Target, a putative pre-16S rRNA nuclease from Bacillota: MSRVMGVDFGDVRTGIALSDPSGFLASTLCTITETDMKKVAAQVAALAAQHAVSAIVIGYPKNMNNTLGPRVEKTLAFRDELAGLTGCELVLRDERCTTISATRQLNDTNTRGKKRKAVLDAVAATIILQDYLDSMAR

Starting antibody Fv, numbered sequentially along each chain: VH: EVQLVESGGGLVQPGGSLRLSCAASGLTLSDYTMSWVRQAPGKGLEWVSVFRDSGRTRNADSVKGRFTISRDNSKNTLYLQMNSLRAEDTAVYYCARLDYLHYFDVWGQGTTVTVSS VL: DIQMTQSPSSLSASVGDRVTITCRASQSILIWLNWYQQKPGKAPKLLIYAADLLESGVPSRFSGSGSGTDFTLTISSLQPEDFAIYYCQEGAVSGGEITFGPGTKVDIK

This is the structural model for those sequences.
Amino acid sequence: MSRVMGVDFGDVRTGIALSDPSGFLASTLCTITETDMKKVAAQVAALAAQHAVSAIVIGYPKNMNNTLGPRVEKTLAFRDELAGLTGCELVLRDERCTTISATRQLNDTNTRGKKRKAVLDAVAATIILQDYLDSMAR
Amino acid sequence: EVQLVESGGGLVQPGGSLRLSCAASGLTLSDYTMSWVRQAPGKGLEWVSVFRDSGRTRNADSVKGRFTISRDNSKNTLYLQMNSLRAEDTAVYYCARLDYLHYFDVWGQGTTVTVSS
Amino acid sequence: DIQMTQSPSSLSASVGDRVTITCRASQSILIWLNWYQQKPGKAPKLLIYAADLLESGVPSRFSGSGSGTDFTLTISSLQPEDFAIYYCQEGAVSGGEITFGPGTKVDIK
Repeated sequence: MSRVMGVDFGDVRTGIALSDPSGFLASTLCTITETDMKKVAAQVAALAAQHAVSAIVIGYPKNMNNTLGPRVEKTLAFRDELAGLTGCELVLRDERCTTISATRQLNDTNTRGKKRKAVLDAVAATIILQDYLDSMAR
Repeated sequence: EVQLVESGGGLVQPGGSLRLSCAASGLTLSDYTMSWVRQAPGKGLEWVSVFRDSGRTRNADSVKGRFTISRDNSKNTLYLQMNSLRAEDTAVYYCARLDYLHYFDVWGQGTTVTVSS
Repeated sequence: DIQMTQSPSSLSASVGDRVTITCRASQSILIWLNWYQQKPGKAPKLLIYAADLLESGVPSRFSGSGSGTDFTLTISSLQPEDFAIYYCQEGAVSGGEITFGPGTKVDIK
């Protein structure tokens, strides 16, 4: 049994999610506020080691028409940087799954702007990881 | 209007079996993670079982091997098969929706199970 | 698994009082703590999620705070409809189970 990490890489904020030891449920671990891709990768690798993670699932944002945009190129560069820093299996996962629950939370009347953005980053990473975990259970 | 309606509770002897049902309206159960949560008379809330929208399940240790959560998508209904019932299983059983952030935002009104000789 | 405790187990208060309820987790659950209200004969109702975010339709007199292991639910001015039992619940799921606190009963004085 091993934990799996989810990563929603972003230009300024990168969301990190972590599974329970049996890989059943995902929850949010933290948000990394950093613009330097190499520093983000170092922090992700450190978190993965700290939590004895065996795999890191990285969301990648295809355009709605399946074309690759600049953000996908940055995400692939991030994945390549991270690959040099960890022995974890690195898995790319399509981010285009539904966010009905995430959208509802963001539209909550009590969500503050800054906190609302952090919750969005956290939810996205959690959704990506949860979707991966559910697919692995077949 | 989202609604969860539990049924199937009743009086049963120790060692007996019951199947609880949770009929959903206003939501499609296969899109959501669902759970059973119980409350013994005069006691607090206790999580019992989870059915992920994907079909994966988990039971609390207290009921592991005795209870089975399941879902019938064609009837939009969640079930809890309870076997080898014990007096400590006496409770109101709630059906509830579990969000991705692990809070229960929709609850049924509960169905009562009494395990007594 | 995470152990959850609540303090006090019960309290009596008058309408208009400020009420504070605490919840403690046996290990860090970051901000992933939720609060529920339950009135007699009724199902629980979600009040607060992620430590301090108010669920839609919940009055602004309810607020939450805390992170890590220590969390607080506050009712700034108690109303007659607020007499209930309040439960915390951890959403970190670090052991694969979901755990509720034992509850705090708020009674009219």

All structures and outcomes described here were computed, and none was measured.

## Mutant 1

For binding to the target, heavy-chain R58M and L101Y with light-chain Y49T and D52L were predicted to be very harmful. The mutant could not be placed reliably. R58 had formed a salt bridge with target D20 and a hydrogen bond to S22, neither of which methionine could replace, while L101 had packed against target V123. The starting design remained the current lead.

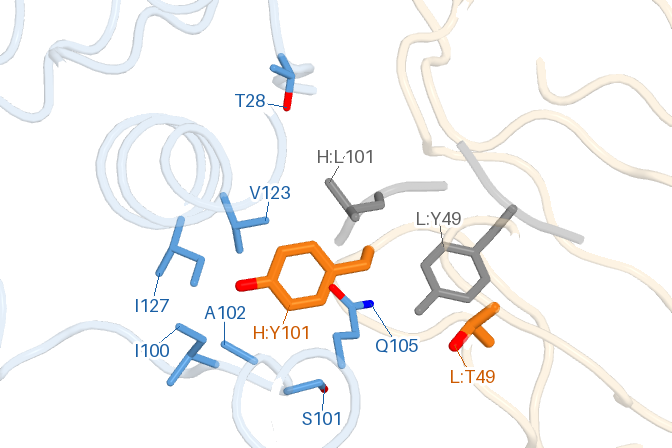
Heavy-chain L101Y and light-chain Y49T near target Q105, V123 and I127, with old side chains gray, new ones orange and target residues blue. Only one of the repeated predictions is pictured each time, with dashes for its possible hydrogen bonds; only those that persist from model to model count as bonds in the text.

## Mutant 2

Heavy-chain R52Q with light-chain D52I greatly weakened predicted affinity, and no dependable pose emerged. R52 had lain against target F24 and Q130 and paired with D134. Since light-chain D52 had no steady contact, the lost positive charge seemed the likelier cause.

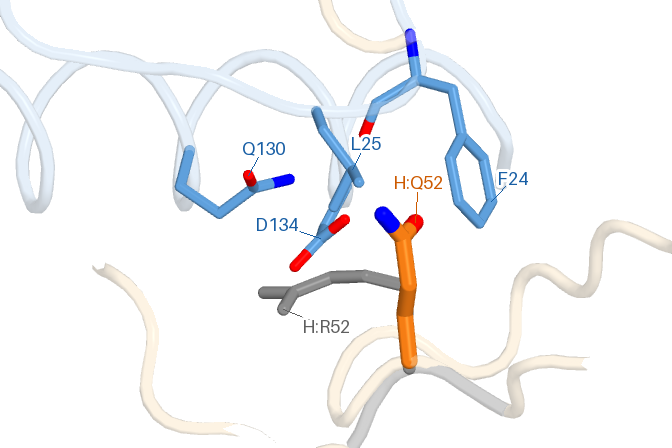
Heavy-chain R52Q, laid onto the earlier pose, with target F24, Q130 and D134.

## Mutant 3

For heavy-chain S54T with light-chain D52A, V93F and S94H, the computed result was a loss relative to the current lead. S54 had hydrogen-bonded to target D134, and V93 had rested on target L25. Larger side chains may have crowded these sites, but the pose was too uncertain to tell.

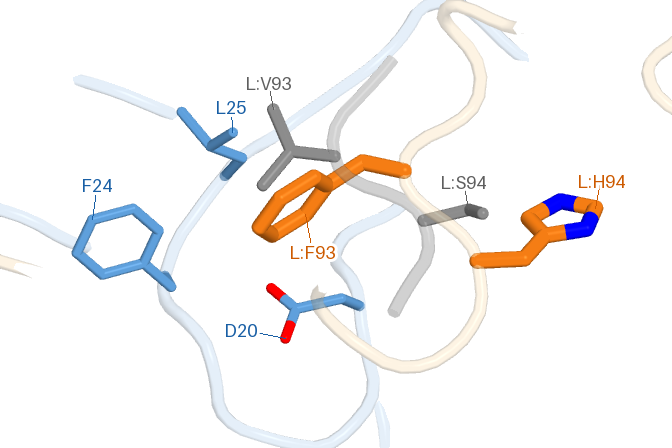
Light-chain V93F and S94H beside target D20, F24 and L25.

## Mutant 4

With heavy-chain R58Y and light-chain W32L, the complex was expected to be much less stable, and its geometry was unresolved. Tyrosine lacked the charge to pair with target D20. Leucine lacked the indole with which W32 had covered target T28 and could donate a hydrogen bond to its backbone. Either loss might have mattered.

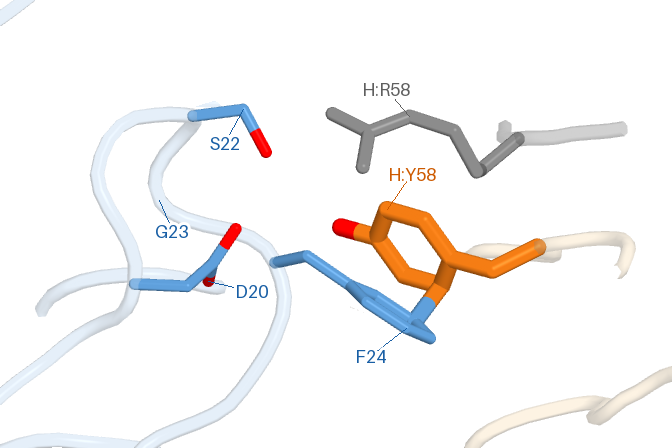
Heavy-chain R58Y with target D20, S22 and F24.

## Mutant 5

Relative to the current lead, heavy-chain R56N and light-chain D52Q made a poorer predicted binder. R56 had hydrogen-bonded to the backbone of target G23 and L133 while packing on F24, D134 and A137. The shorter asparagine reached only A137 and the D134 backbone. Light-chain position 52 made no steady contact in either form, so arginine's reach probably explained the difference.

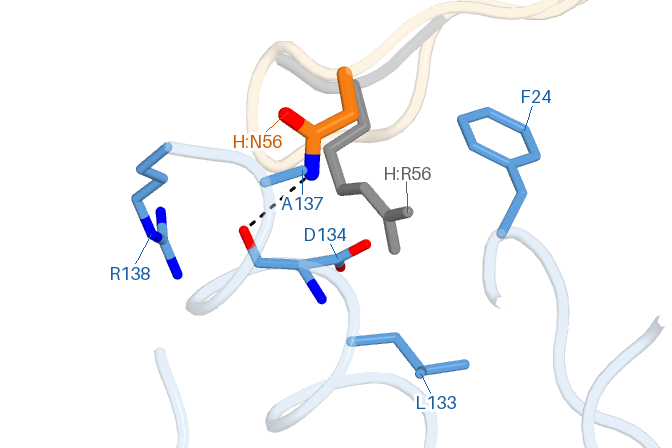
Heavy-chain R56N with target F24, L133, D134 and A137, the old binder laid onto the new pose.

## Mutant 6

Heavy-chain D99E and L101F with light-chain L54M and E55K probably bound more loosely than the current lead, by prediction. Yet F101 extended leucine's contact with target V123 to L106 and V119, and light-chain Y49 gained hydrogen bonds to target T109 and T111. The other new side chains only grazed the target. These contacts did not explain the decline.

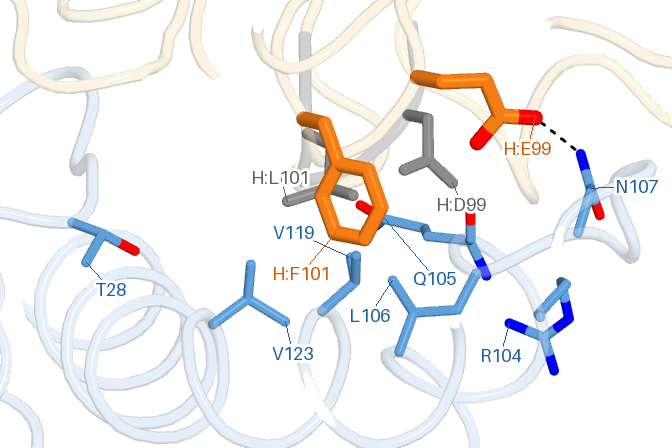
Heavy-chain L101F and D99E near target Q105, L106, V119 and V123.

## Mutant 7

For binding to the target, light-chain S56G and S94T were predicted to be beneficial. Position 56 had no steady contact before or after. Position 94, which had only brushed the target, now hydrogen-bonded through its backbone to target R3. Light-chain W32 and L53 also gained packing on target A122 and V119, and heavy-chain R52 on target D134, suggesting a closer overall fit. This mutant became the current lead.

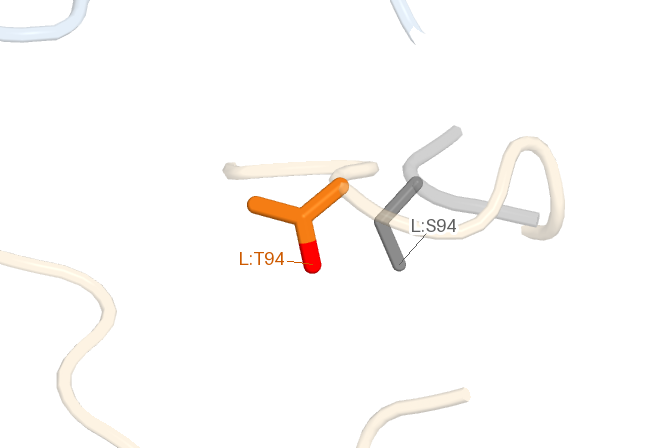
Light-chain S94T, with no target residue near enough to be drawn.

## Mutant 8

Heavy-chain Y100R with light-chain T94S sharply reduced predicted affinity and left no credible pose. Y100 had packed against target A102, Q105, I127 and Q130, a partly nonpolar, uncharged patch that plausibly suited a ring better than a charge. T94S merely restored the starting residue, making the arginine the stronger suspect.

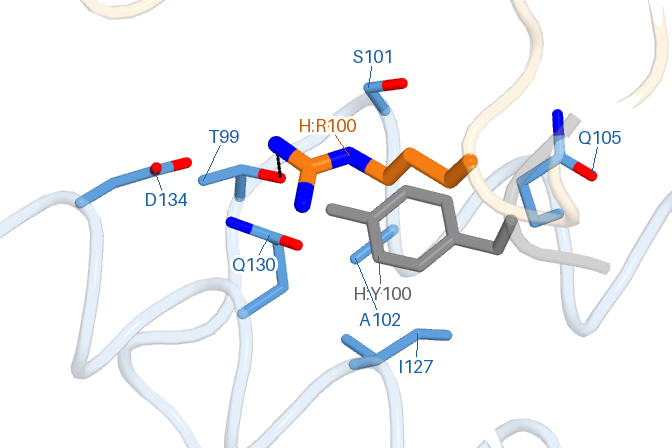
Heavy-chain Y100R among target A102, Q105, I127 and Q130.

## Mutant 9

For heavy-chain Y103M with light-chain A92W, the computed result was a gain over the current lead. A92 had offered a backbone hydrogen bond to target S27, whereas tryptophan packed against both S27 and L18. M103 kept tyrosine's packing on target R112 but gave up the hydrogen bond to it. Burial of the large indole was a plausible source of the gain, though it was not tested alone. Both substitutions were carried forward.

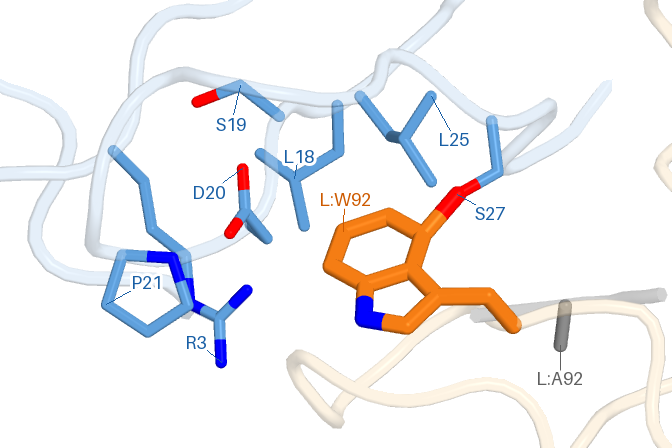
Light-chain A92W with target L18, L25 and S27.

## Mutant 10

With light-chain D52E and T94R, the complex was expected to be about as stable as before. D52 had by now formed a salt bridge with target R116, which glutamate did not keep, and R94 lost the backbone bond to target R3. A salt bridge between heavy-chain R97 and target D108 also disappeared. These links apparently contributed little, and the current lead was retained.

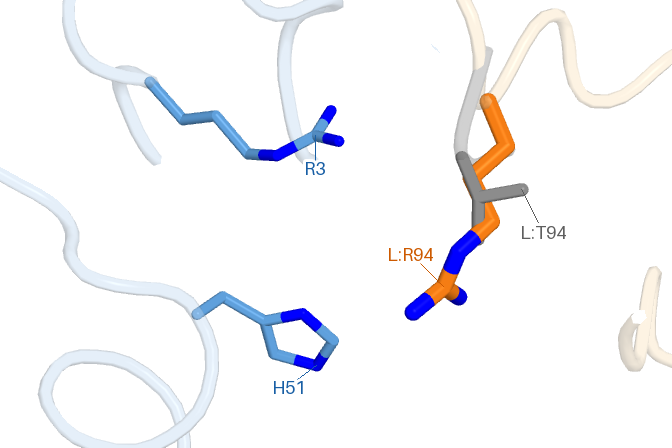
Light-chain T94R near target R3 and H51.

## Mutant 11

Relative to the current lead, heavy-chain R58Y and Y100H made a weaker predicted binder. Y58 still packed on target F24 but lost the polar links to D20 and S22. H100 only skimmed the target, where tyrosine had lain against Q105, I127 and Q130. Both sites lost contacts, so this mutant could not separate their effects.

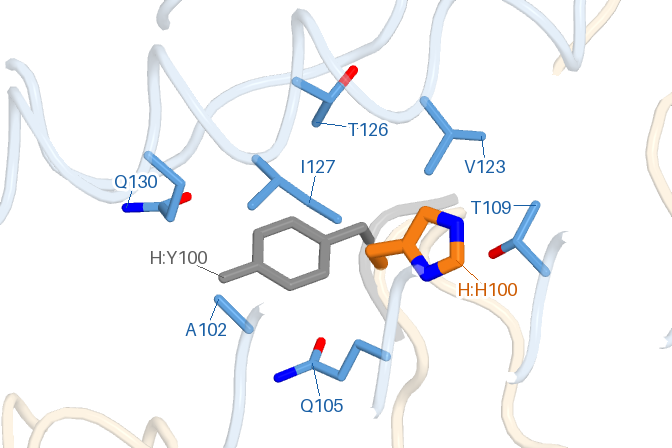
Heavy-chain Y100H with target Q105, V123, I127 and Q130.

## Mutant 12

Heavy-chain V50I and Y100H with light-chain L53M and T94S were predicted to bind more tightly than the current lead. Here H100 packed on target Q105 and hydrogen-bonded to its backbone and to T109, exchanging tyrosine's broader packing for polar bonds. I50 stayed on target F24, M53 settled against target R116 where leucine had made only glancing contact, and S94 kept the backbone bond to target R3.

No single substitution could be credited, but histidine was evidently compatible with an improvement, which pointed toward R58Y as the problem in mutant 11. This mutant became the current lead.

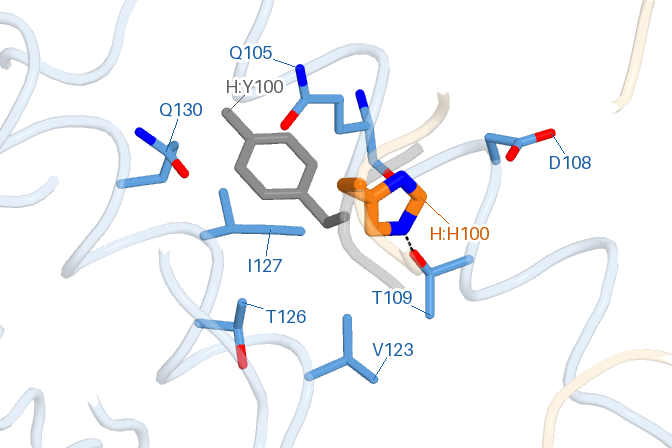
Heavy-chain Y100H with target Q105, T109 and I127.

## Mutant 13

For binding to the target, heavy-chain H100L with light-chain W92R, V93P and S94D was computed to be harmful. L100 packed on target Q105 and I127 but could not make histidine's hydrogen bonds. R92 bonded to the target T28 backbone but gave up tryptophan's packing on L18, T28 and L29, while P93 stayed on target L25. D94 gained a salt bridge with target R3, but heavy-chain R58 lost its own with target D20. The losses apparently outweighed the new bonds.

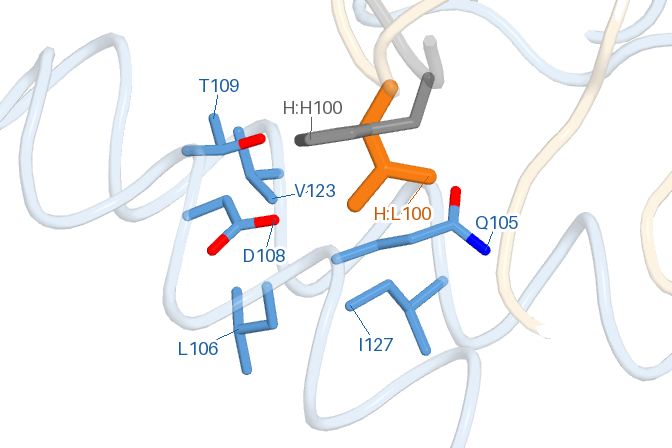
Heavy-chain H100L with target Q105, T109 and I127.

## Mutant 14

Heavy-chain R52I, T57V and R58N with light-chain Y49K severely weakened predicted affinity, and the pose shifted. I52 and N58 still touched target F24, but the salt bridges to D134 and D20 were gone. K49 lost tyrosine's packing and hydrogen bond with target R112, perhaps through charge repulsion. Position 57 remained marginal. Packing on F24 seemed insufficient without the surrounding polar contacts.

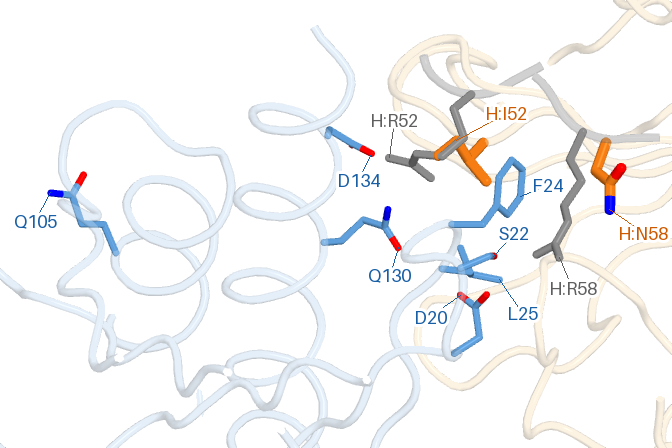
Heavy-chain R52I and R58N with target D20, F24 and D134.

## Mutant 15

For heavy-chain R52F and S54T with light-chain L30F and G91S, the computed result was a large loss, with no trustworthy pose. R52 and S54 had both engaged target D134, and phenylalanine could not supply the salt bridge. On the light chain, L30 had packed on target L29 and G91 had lain near target S27, so added bulk there may also have contributed.

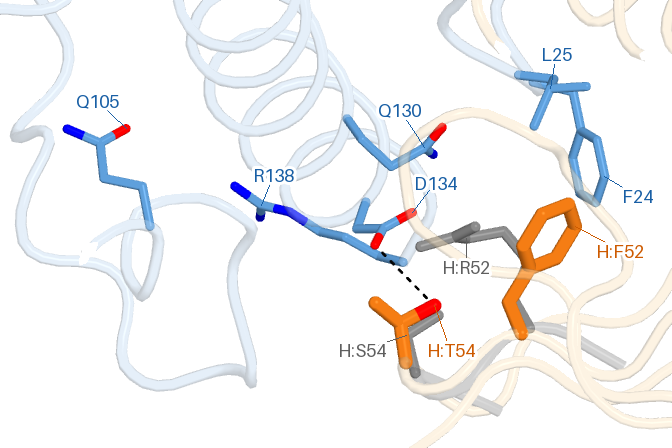
Heavy-chain R52F and S54T with target F24, Q130 and D134.

## Mutant 16

With heavy-chain D31L and light-chain W32P, E55K and G91R, the complex was expected to be far less stable. L31 kept packing on target R104 but lost aspartate's salt bridge to it, and K55 lost glutamate's bridge to target R112. P32 lost tryptophan's hold on target T28, while R91 gained nothing. The pose shifted, and heavy-chain S54 left target D134. Removing acids that faced target arginines probably accounted for part of the loss.

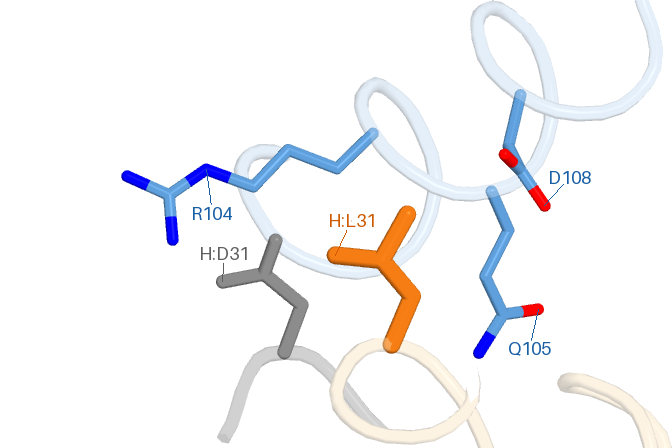
Heavy-chain D31L with target R104, Q105 and D108.

## The final design and the target's preferences

Mutant 12 was the best design overall: VH: EVQLVESGGGLVQPGGSLRLSCAASGLTLSDYTMSWVRQAPGKGLEWVSIFRDSGRTRNADSVKGRFTISRDNSKNTLYLQMNSLRAEDTAVYYCARLDHLHMFDVWGQGTTVTVSS VL: DIQMTQSPSSLSASVGDRVTITCRASQSILIWLNWYQQKPGKAPKLLIYAADMLEGGVPSRFSGSGSGTDFTLTISSLQPEDFAIYYCQEGWVSGGEITFGPGTKVDIK

It carried heavy-chain V50I, Y100H and Y103M and light-chain L53M, S56G and A92W, with light-chain position 94 back at serine. Its predicted binding was far better than that of the starting design, and its interface was modelled with moderate confidence.

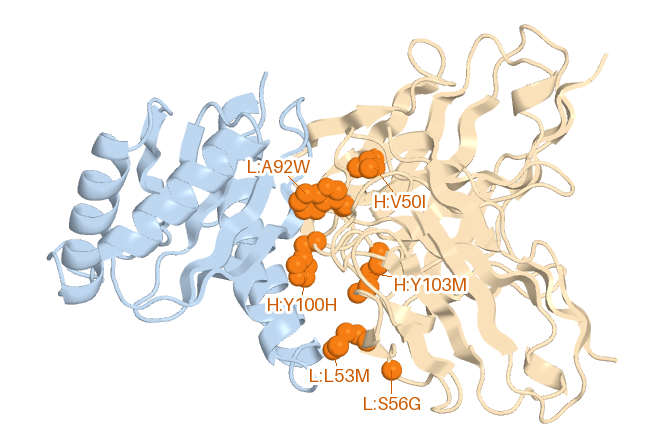
The final complex, with the target pale blue, the binder pale orange and side chains that differ from the start as orange spheres.

Substitutions were always tested in groups, so preferences at single positions remained inferences. Most consistently, the predictions favored arginines at heavy-chain 52, 56 and 58, which packed around target F24 and paired with D134 and D20, alongside a small serine at heavy-chain 54. Every mutant that replaced one of these residues fared worse.

Along target L18 and L25 to L29, the predictions favored tryptophans at light-chain 32 and 92, flanked by aliphatic light-chain L30 and V93. Heavy-chain 100 suited a ring, either tyrosine for packing or histidine for hydrogen bonds to target Q105 and T109, with heavy-chain L101 on target V123. Target R104 and R112 were matched by acidic heavy-chain D31 and light-chain E55, with light-chain Y49 and heavy-chain M103 also packing on R112. Light-chain 52 and 94 appeared more tolerant.

The changes to avoid, according to the predictions, were removing the heavy-chain arginines, replacing either light-chain tryptophan, and placing positive charge at heavy-chain 100 or opposite target R112.